# Reading a minibinder interface, edit by edit

A tryptophan on a β-strand marks the binding site of our target, a putative sensory transduction regulator from Actinomycetes. Helices and loops complete the site, and an 83-residue minibinder lies across it.

Target sequence: MSAEAAARAAVERCLAEAGVDFESPSPGSYLVRLPGRRKLATWTWLVVGAHSVKVEAFFCRRPDENHAAFYRWLLEKNARMYGVRFALDPIGDVYLTGHIAHAAVGDDEVDRVLGAVLEYSDDYFNPALELGFGTAIRKEWAWRTSRGESTRNLEAFRHLAEPAE

Starting binder: DDIDDDITLRIKFEKLSDDELKITFRFENDKGISLTLDTVMDFDEDEISSLFAFQLANLIVQALKQFRQFERFNDDFDDDFFY

Modelled complex:
Amino acid sequence: MSAEAAARAAVERCLAEAGVDFESPSPGSYLVRLPGRRKLATWTWLVVGAHSVKVEAFFCRRPDENHAAFYRWLLEKNARMYGVRFALDPIGDVYLTGHIAHAAVGDDEVDRVLGAVLEYSDDYFNPALELGFGTAIRKEWAWRTSRGESTRNLEAFRHLAEPAE
Amino acid sequence: DDIDDDITLRIKFEKLSDDELKITFRFENDKGISLTLDTVMDFDEDEISSLFAFQLANLIVQALKQFRQFERFNDDFDDDFFY
Repeated sequence: MSAEAAARAAVERCLAEAGVDFESPSPGSYLVRLPGRRKLATWTWLVVGAHSVKVEAFFCRRPDENHAAFYRWLLEKNARMYGVRFALDPIGDVYLTGHIAHAAVGDDEVDRVLGAVLEYSDDYFNPALELGFGTAIRKEWAWRTSRGESTRNLEAFRHLAEPAE
Repeated sequence: DDIDDDITLRIKFEKLSDDELKITFRFENDKGISLTLDTVMDFDEDEISSLFAFQLANLIVQALKQFRQFERFNDDFDDDFFY
């Protein structure tokens, strides 16, 4: 059995044991659903290649603003992340991406990496929105307040509603 | 371009409880390739707002990117995850 074929079998076994939902459009490609609380969904690709299993999950759109601080923040977070890191696609959308060596796939590494993707996506989403979309969030808060509507869905961003600087 | 004309997206909203809404995205292209993605979000039916629309738009963007990648794998298309 080739290393690639063994890796496919190991990935499928790990997904089945974890009980995660996934779709497979072709042999060796798996679109896995990782539900979060703050980031509503992190649909994550696992793709078994010749030398490794590639991991890729969309994180957020290209930021509207504050680009230098936003990208610095991503790089600072990358330094402490396990198994995946933030990266940009050609239009500036942000992904979590990484590789799992074939030799590591059979030792619970798939589950560990998927757990990391979920944790980072869910934990970092609101701070990323604050940095890259803060103006949109402040406008929404002010607009809802002026109309007497609830700001419950914005509570995590309350500090942006105050004049700050 | 050809992406815009070749994809049908259906969105279904199902109230699961007083505070939870299930959102289902069903994509299909003209080649018969289809994908269903879903999630659950906190929802207060008295608070449909531009923030809800913002979050929904972000979720649609994510879902569409997953479907485009799904199409590529379904067609045995050579793939680069950074593109």

All structures and binding effects here come from computational prediction, not laboratory measurement. Each variant is built on the incumbent, the best design so far, and its edits carry forward only if it is predicted to do better.

## 1. L37M, D38S, K65R

How do L37M, D38S and K65R alter the interaction?

Prediction: They diminish it. On the binder's third strand, M37 still packs against target W43, but S38 loses aspartate's salt bridge to target R33. In the helix, R65 pairs with target D93 alone, where lysine also reaches D89. Lost charge pairing may be the cost, though the pose also shifts.

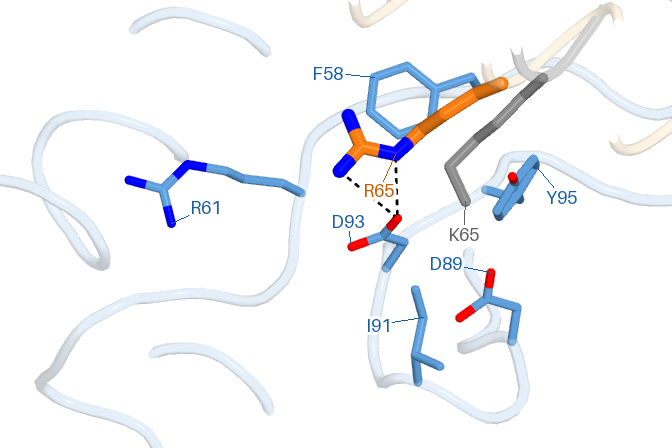
K65R near target D89 and D93, with the old side chain gray, the new one orange and target residues blue. The close-ups each come from a single predicted structure, whose polar contacts are dashed; the text follows the consensus of the predictions, so the two can differ.

## 2. K65Q, F70M

True or false: K65Q with F70M impairs recognition?

Prediction: True, severely, and no reliable pose emerges. Glutamine removes the helix's positive charge facing target D89 and D93, while methionine replaces a ring resting on target P25 and W45. Either could matter.

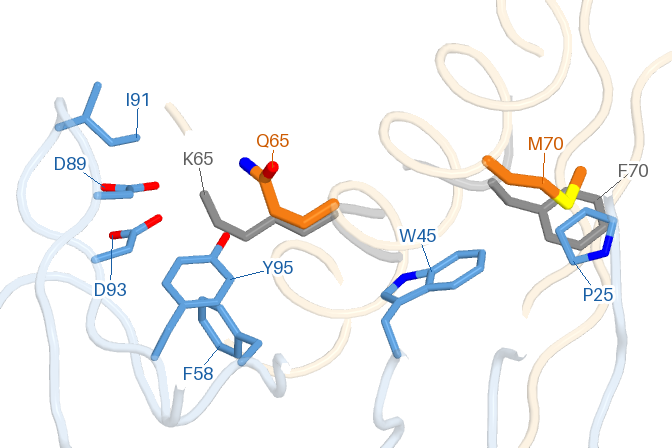
K65Q and F70M with target P25, W45, D89 and D93.

## 3. E47T, F82H

What are E47T and F82H likely to do to binding?

Prediction: Likely nothing. Binder loop residue 47 trades a salt bridge with target R144 for packing there and a hydrogen bond to target E149, perhaps an even exchange. In the binder's tail, F82 only grazes the target, and histidine finds no lasting contact.

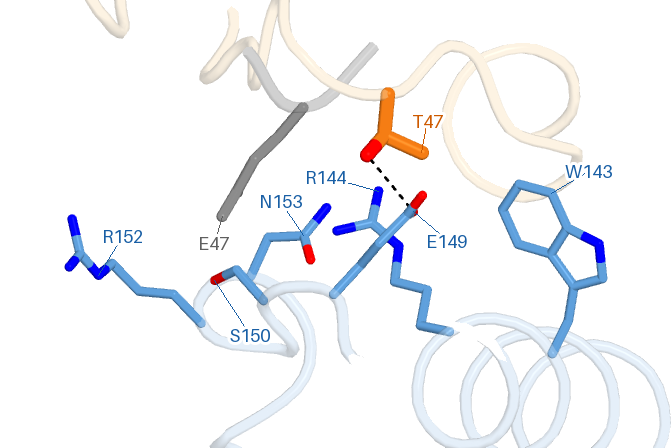
E47T beside target R144, E149 and S150.

## 4. L35F, L37E, F54L

Does the variant with L35F, L37E and F54L gain or lose affinity?

Prediction: It loses heavily, with no dependable pose. In the incumbent, binder strand residues L35 and L37 cover target L31 and W43 respectively, and helix residue F54 meets target R61 and F133. A carboxylate against tryptophan is a plausible culprit, but is not tested alone.

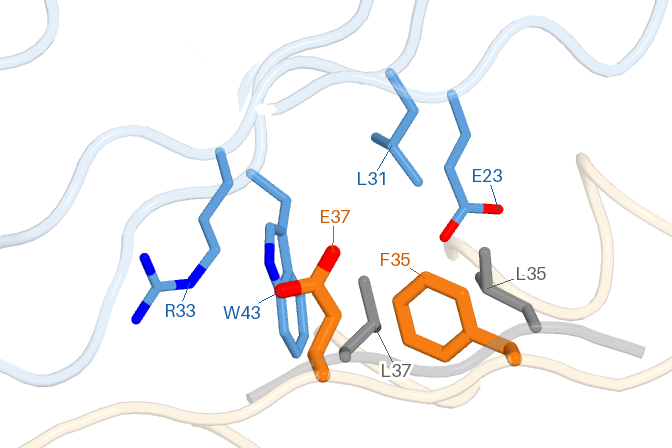
L37E and L35F with target E23, L31, R33 and W43.

## 5. S49L, V61S, Q66M

Do S49L, V61S and Q66M make a better or worse binder?

Prediction: A better one, and the new incumbent. All three lie in the helix. M66 lays a flexible, nonpolar chain along target W43, T44 and W45, which may suit those rings better than glutamine's amide. Binder S61 settles against target F58 and R61, while L49 gives up a hydrogen bond to target R144. The pose shifts, and the credit cannot be divided.

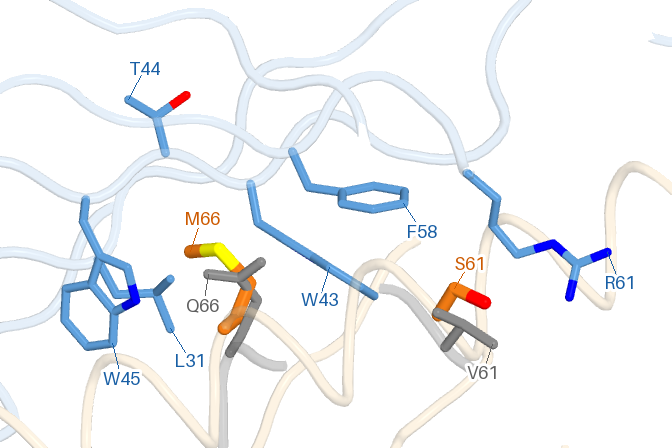
Q66M and V61S with target W43, T44, W45, F58 and R61.

## 6. L37M, L51N

What happens to the interaction with L37M and L51N?

Prediction: It weakens. Binder M37 keeps leucine's partners, target L31 and W43. In the helix, position 51 loses its backbone hydrogen bond to target R144 and packs against target N153 instead. That larger change in contacts makes the polar asparagine the likelier cause.

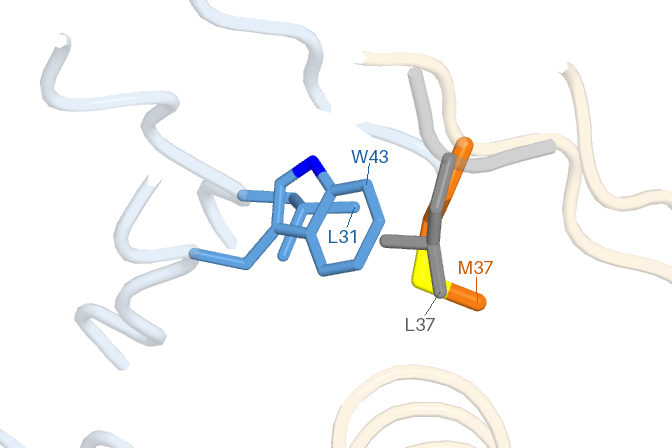
L37M against target L31 and W43.

## 7. D42P, N58Y, N74E

Would D42P, N58Y and N74E together impair recognition?

Prediction: No, it stays steady. In the helix, Y58 adds a hydrogen bond to target K39 but loses one to target R61, and E74 bonds to target S26. Binder strand residue P42 just brushes target L40. The pose shifts and other contacts go, so gains and losses may cancel.

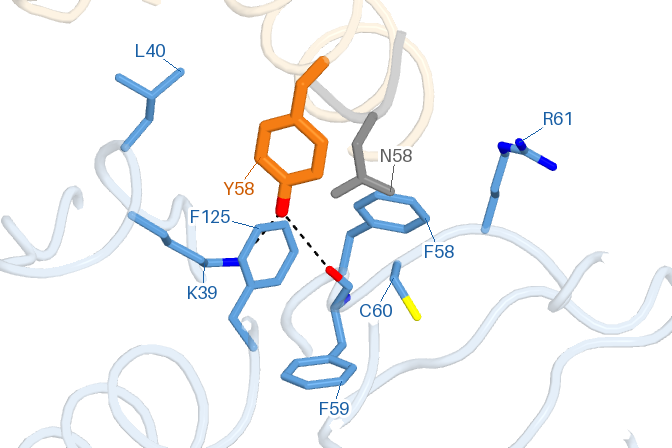
N58Y among target K39, F58, F59, R61 and F125.

## 8. D44E, Q62R, M66F

How is binding likely to respond to D44E, Q62R and M66F?

Prediction: It likely falls sharply, and the pose is unresolved. Binder loop residue D44 normally pairs with target R152. In the helix, Q62 hydrogen-bonds to the backbone of target A41 and W43, and M66 fits beside the tryptophans. A longer arginine or a rigid ring could crowd this close fit.

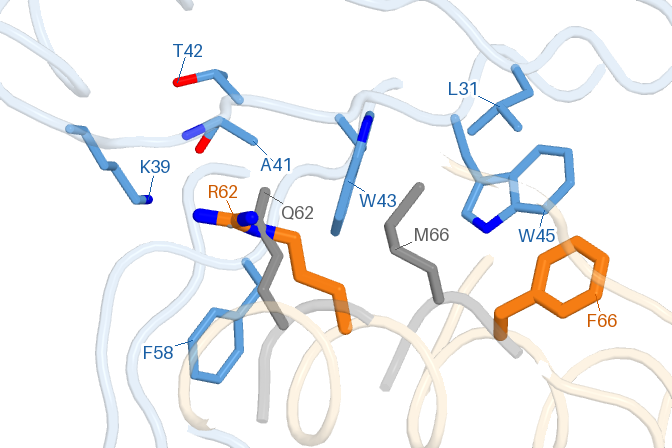
Q62R and M66F, laid onto the earlier pose, near target A41, W43 and W45.

## 9. I48G, Q69S

Is affinity gained or lost with I48G and Q69S?

Prediction: It is gained, and this variant becomes the incumbent. Helix residue S69 keeps a hydrogen bond to target E56 but leaves target W45. Glycine replaces a binder loop isoleucine with no stable contact. The pose shifts, and binder S50 bonds to target W143. Smaller residues may let the binder reseat, though their own contacts do not explain the gain.

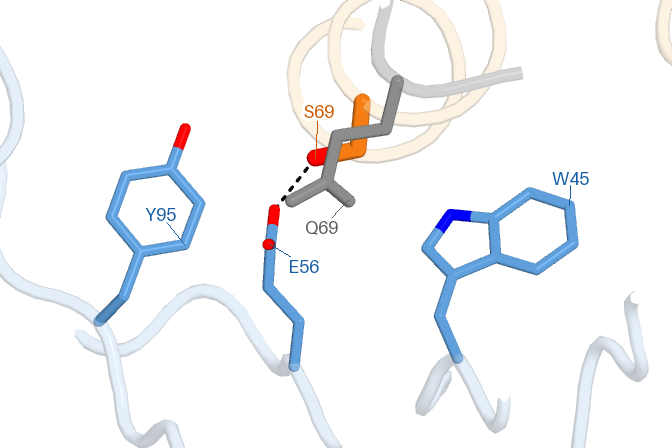
Q69S with target W45, E56 and Y95.

## 10. L59F, A63K

Is the binder better or worse with L59F and A63K?

Prediction: Far worse, with no trustworthy pose. In the incumbent's helix, A63 sits directly on target W43, and L59 skims target A41 and W43. Both edits add bulk, and lysine adds charge, where there is probably little room.

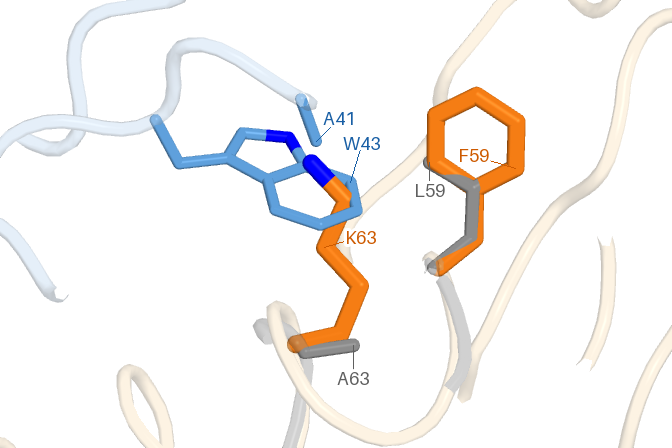
L59F and A63K, laid onto the earlier pose, by target A41 and W43.

## 11. F54W, S61Y

How do F54W and S61Y change the interaction?

Prediction: They enhance it, giving a new incumbent. In the helix, W54 keeps contact with target E140 and trades N153 for the nonpolar L154. Where serine has lost steady contact, Y61 packs on target F58 and R61 and hydrogen-bonds to target D93. Binder K65 also gains a salt bridge to target D89. Both larger rings plausibly fill spare space.

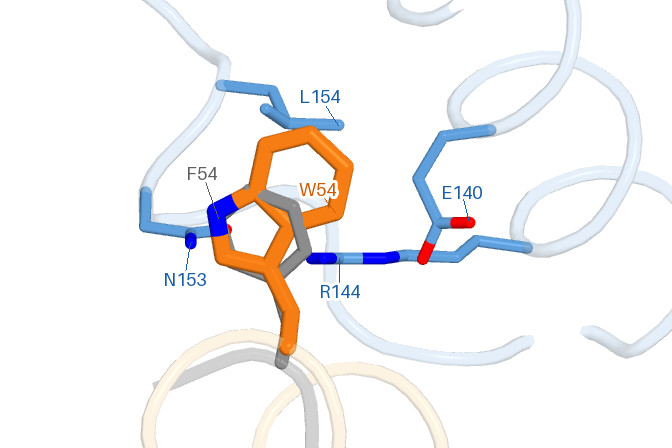
F54W with target E140, R144, N153 and L154.

## 12. S50G, L51N, F73I

True or false: S50G, L51N and F73I impair recognition?

Prediction: True. Along the helix, G50 loses serine's side-chain hydrogen bonds to target W143 and E149, and I73 no longer reaches target K54. N51 bonds to target R144 and N153, yet appears in a second weaker variant. Leucine's nonpolar packing may be worth more than those bonds.

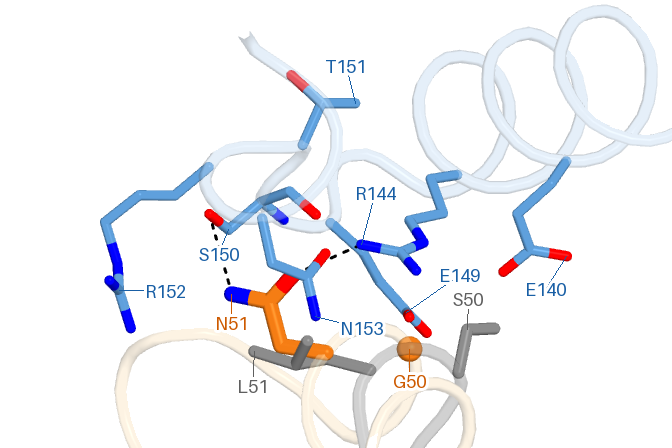
L51N and S50G near target R144, E149 and N153.

## 13. S50G, F81Y

What will S50G and F81Y probably do to binding?

Prediction: Probably nothing. Binder G50 keeps only a backbone bond to target E149, and the tail's Y81 leaves target D89 and P90. Those lost contacts seem dispensable, which points to L51N or F73I in the previous variant.

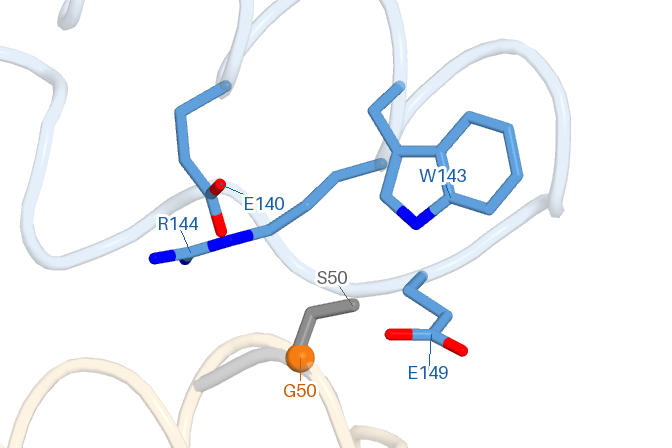
S50G beside target W143, R144 and E149.

## 14. L37M, N74E, Y83S

Do L37M, N74E and Y83S raise or lower affinity?

Prediction: Neither; affinity is conserved. Binder M37 again covers target L31 and W43, E74 bonds to target S26, and the terminal S83 replaces a tyrosine that hardly touches the target. Methionine seems acceptable at 37, casting suspicion on its companion edits in variants 1 and 6.

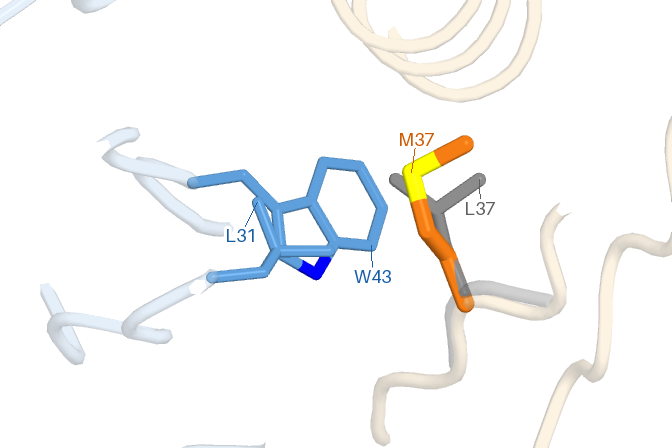
L37M with target L31 and W43.

## 15. D38Y, T39G

Do D38Y and T39G yield a better or worse binder?

Prediction: A comparable one. On the strand, Y38 replaces the salt bridge to target R33 with packing and hydrogen bonds to target D21 and R33. It also removes a negative charge near target E23. These changes may offset G39's reduced contact with target W43.

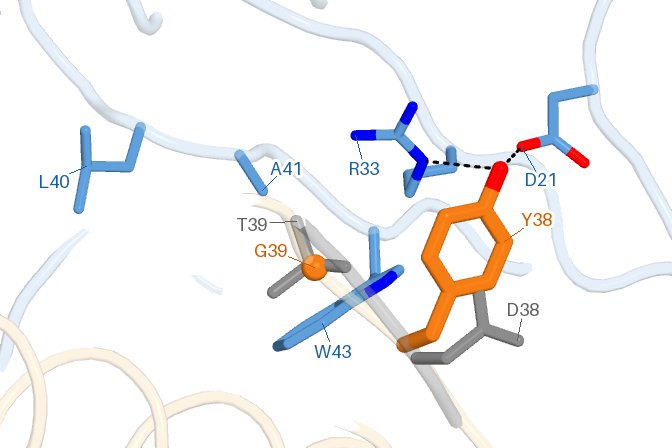
D38Y and T39G near target D21, R33 and W43.

## 16. L51I, F70M

What effect do L51I and F70M have on the interaction?

Prediction: They leave it essentially unaltered. In the helix, I51 preserves nonpolar packing against target R144 and N153, and M70 still covers target P25 and W45. This tolerance implicates K65Q in variant 2, although the surrounding design has since changed.

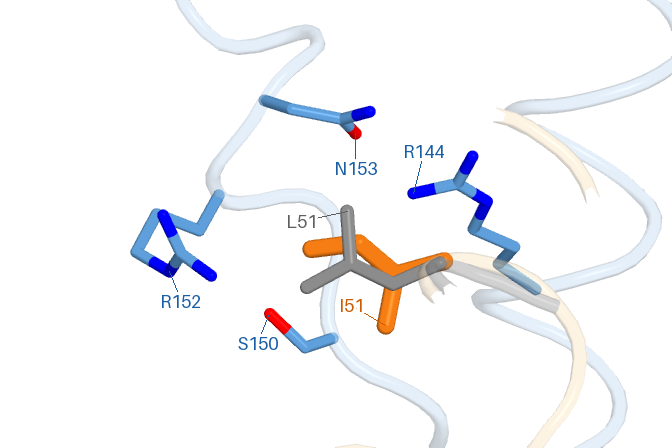
L51I among target R144, R152 and N153.

## 17. D42N, M66A, F82S

Would recognition suffer from D42N, M66A and F82S?

Prediction: No, it holds steady. Binder N42 makes a backbone hydrogen bond to target R152. A66 keeps its backbone bond to target W45 but loses methionine's packing, and the tail's S82 abandons a broad patch including target L88 and Y95. The contacts do not explain why so much loss is tolerated.

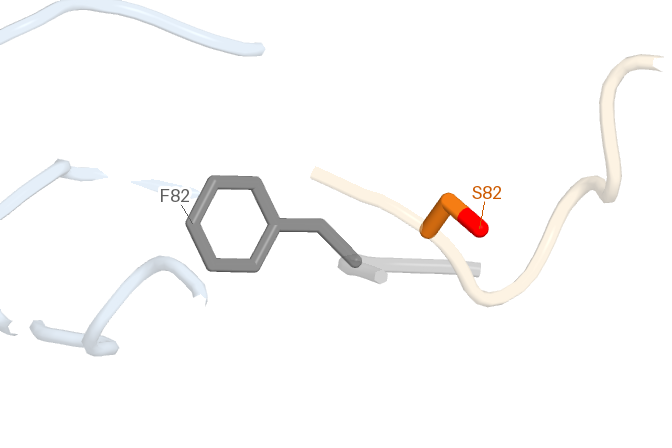
F82S, with the old binder laid onto the new pose and no target residue close enough to draw.

## What the target wants

The best design is variant 11, carrying I48G, S49L, F54W, V61Y, Q66M and Q69S. It is predicted to bind far better than the start, with a confidently modelled interface.

Final binder: DDIDDDITLRIKFEKLSDDELKITFRFENDKGISLTLDTVMDFDEDEGLSLFAWQLANLIYQALKMFRSFERFNDDFDDDFFY

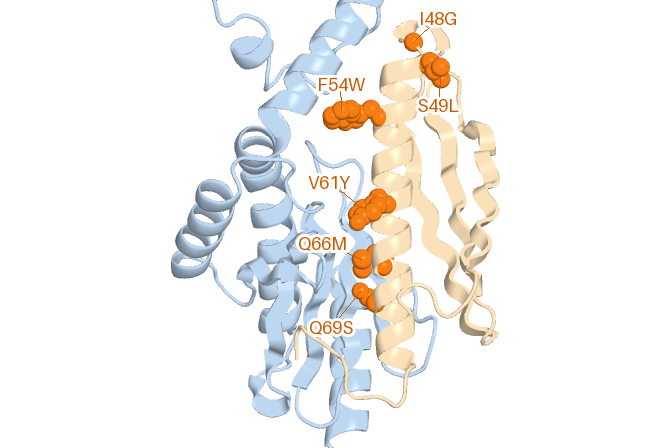
The final complex, with the target pale blue, the binder pale orange and changed side chains as orange spheres.

Most edits come in groups, so these preferences are inferences. The predictions favor a close, largely nonpolar fit around target W43 and W45: leucine or methionine at binder 37, alanine at 63, glutamine at 62 to bond with the target's backbone, and phenylalanine or methionine at 70. Binder 66 accepts methionine or alanine.

Toward the edges, they favor lysine at binder 65 facing target D89 and D93, tyrosine at 61 beside it, tryptophan at 54 against target L154, and leucine or isoleucine at 51. Small residues suit binder 48 and 69, aspartate or tyrosine suits 38, and the tail is forgiving.

They disfavor added charge or bulk against target W43, loss of the positive charge at binder 65, and asparagine at binder 51.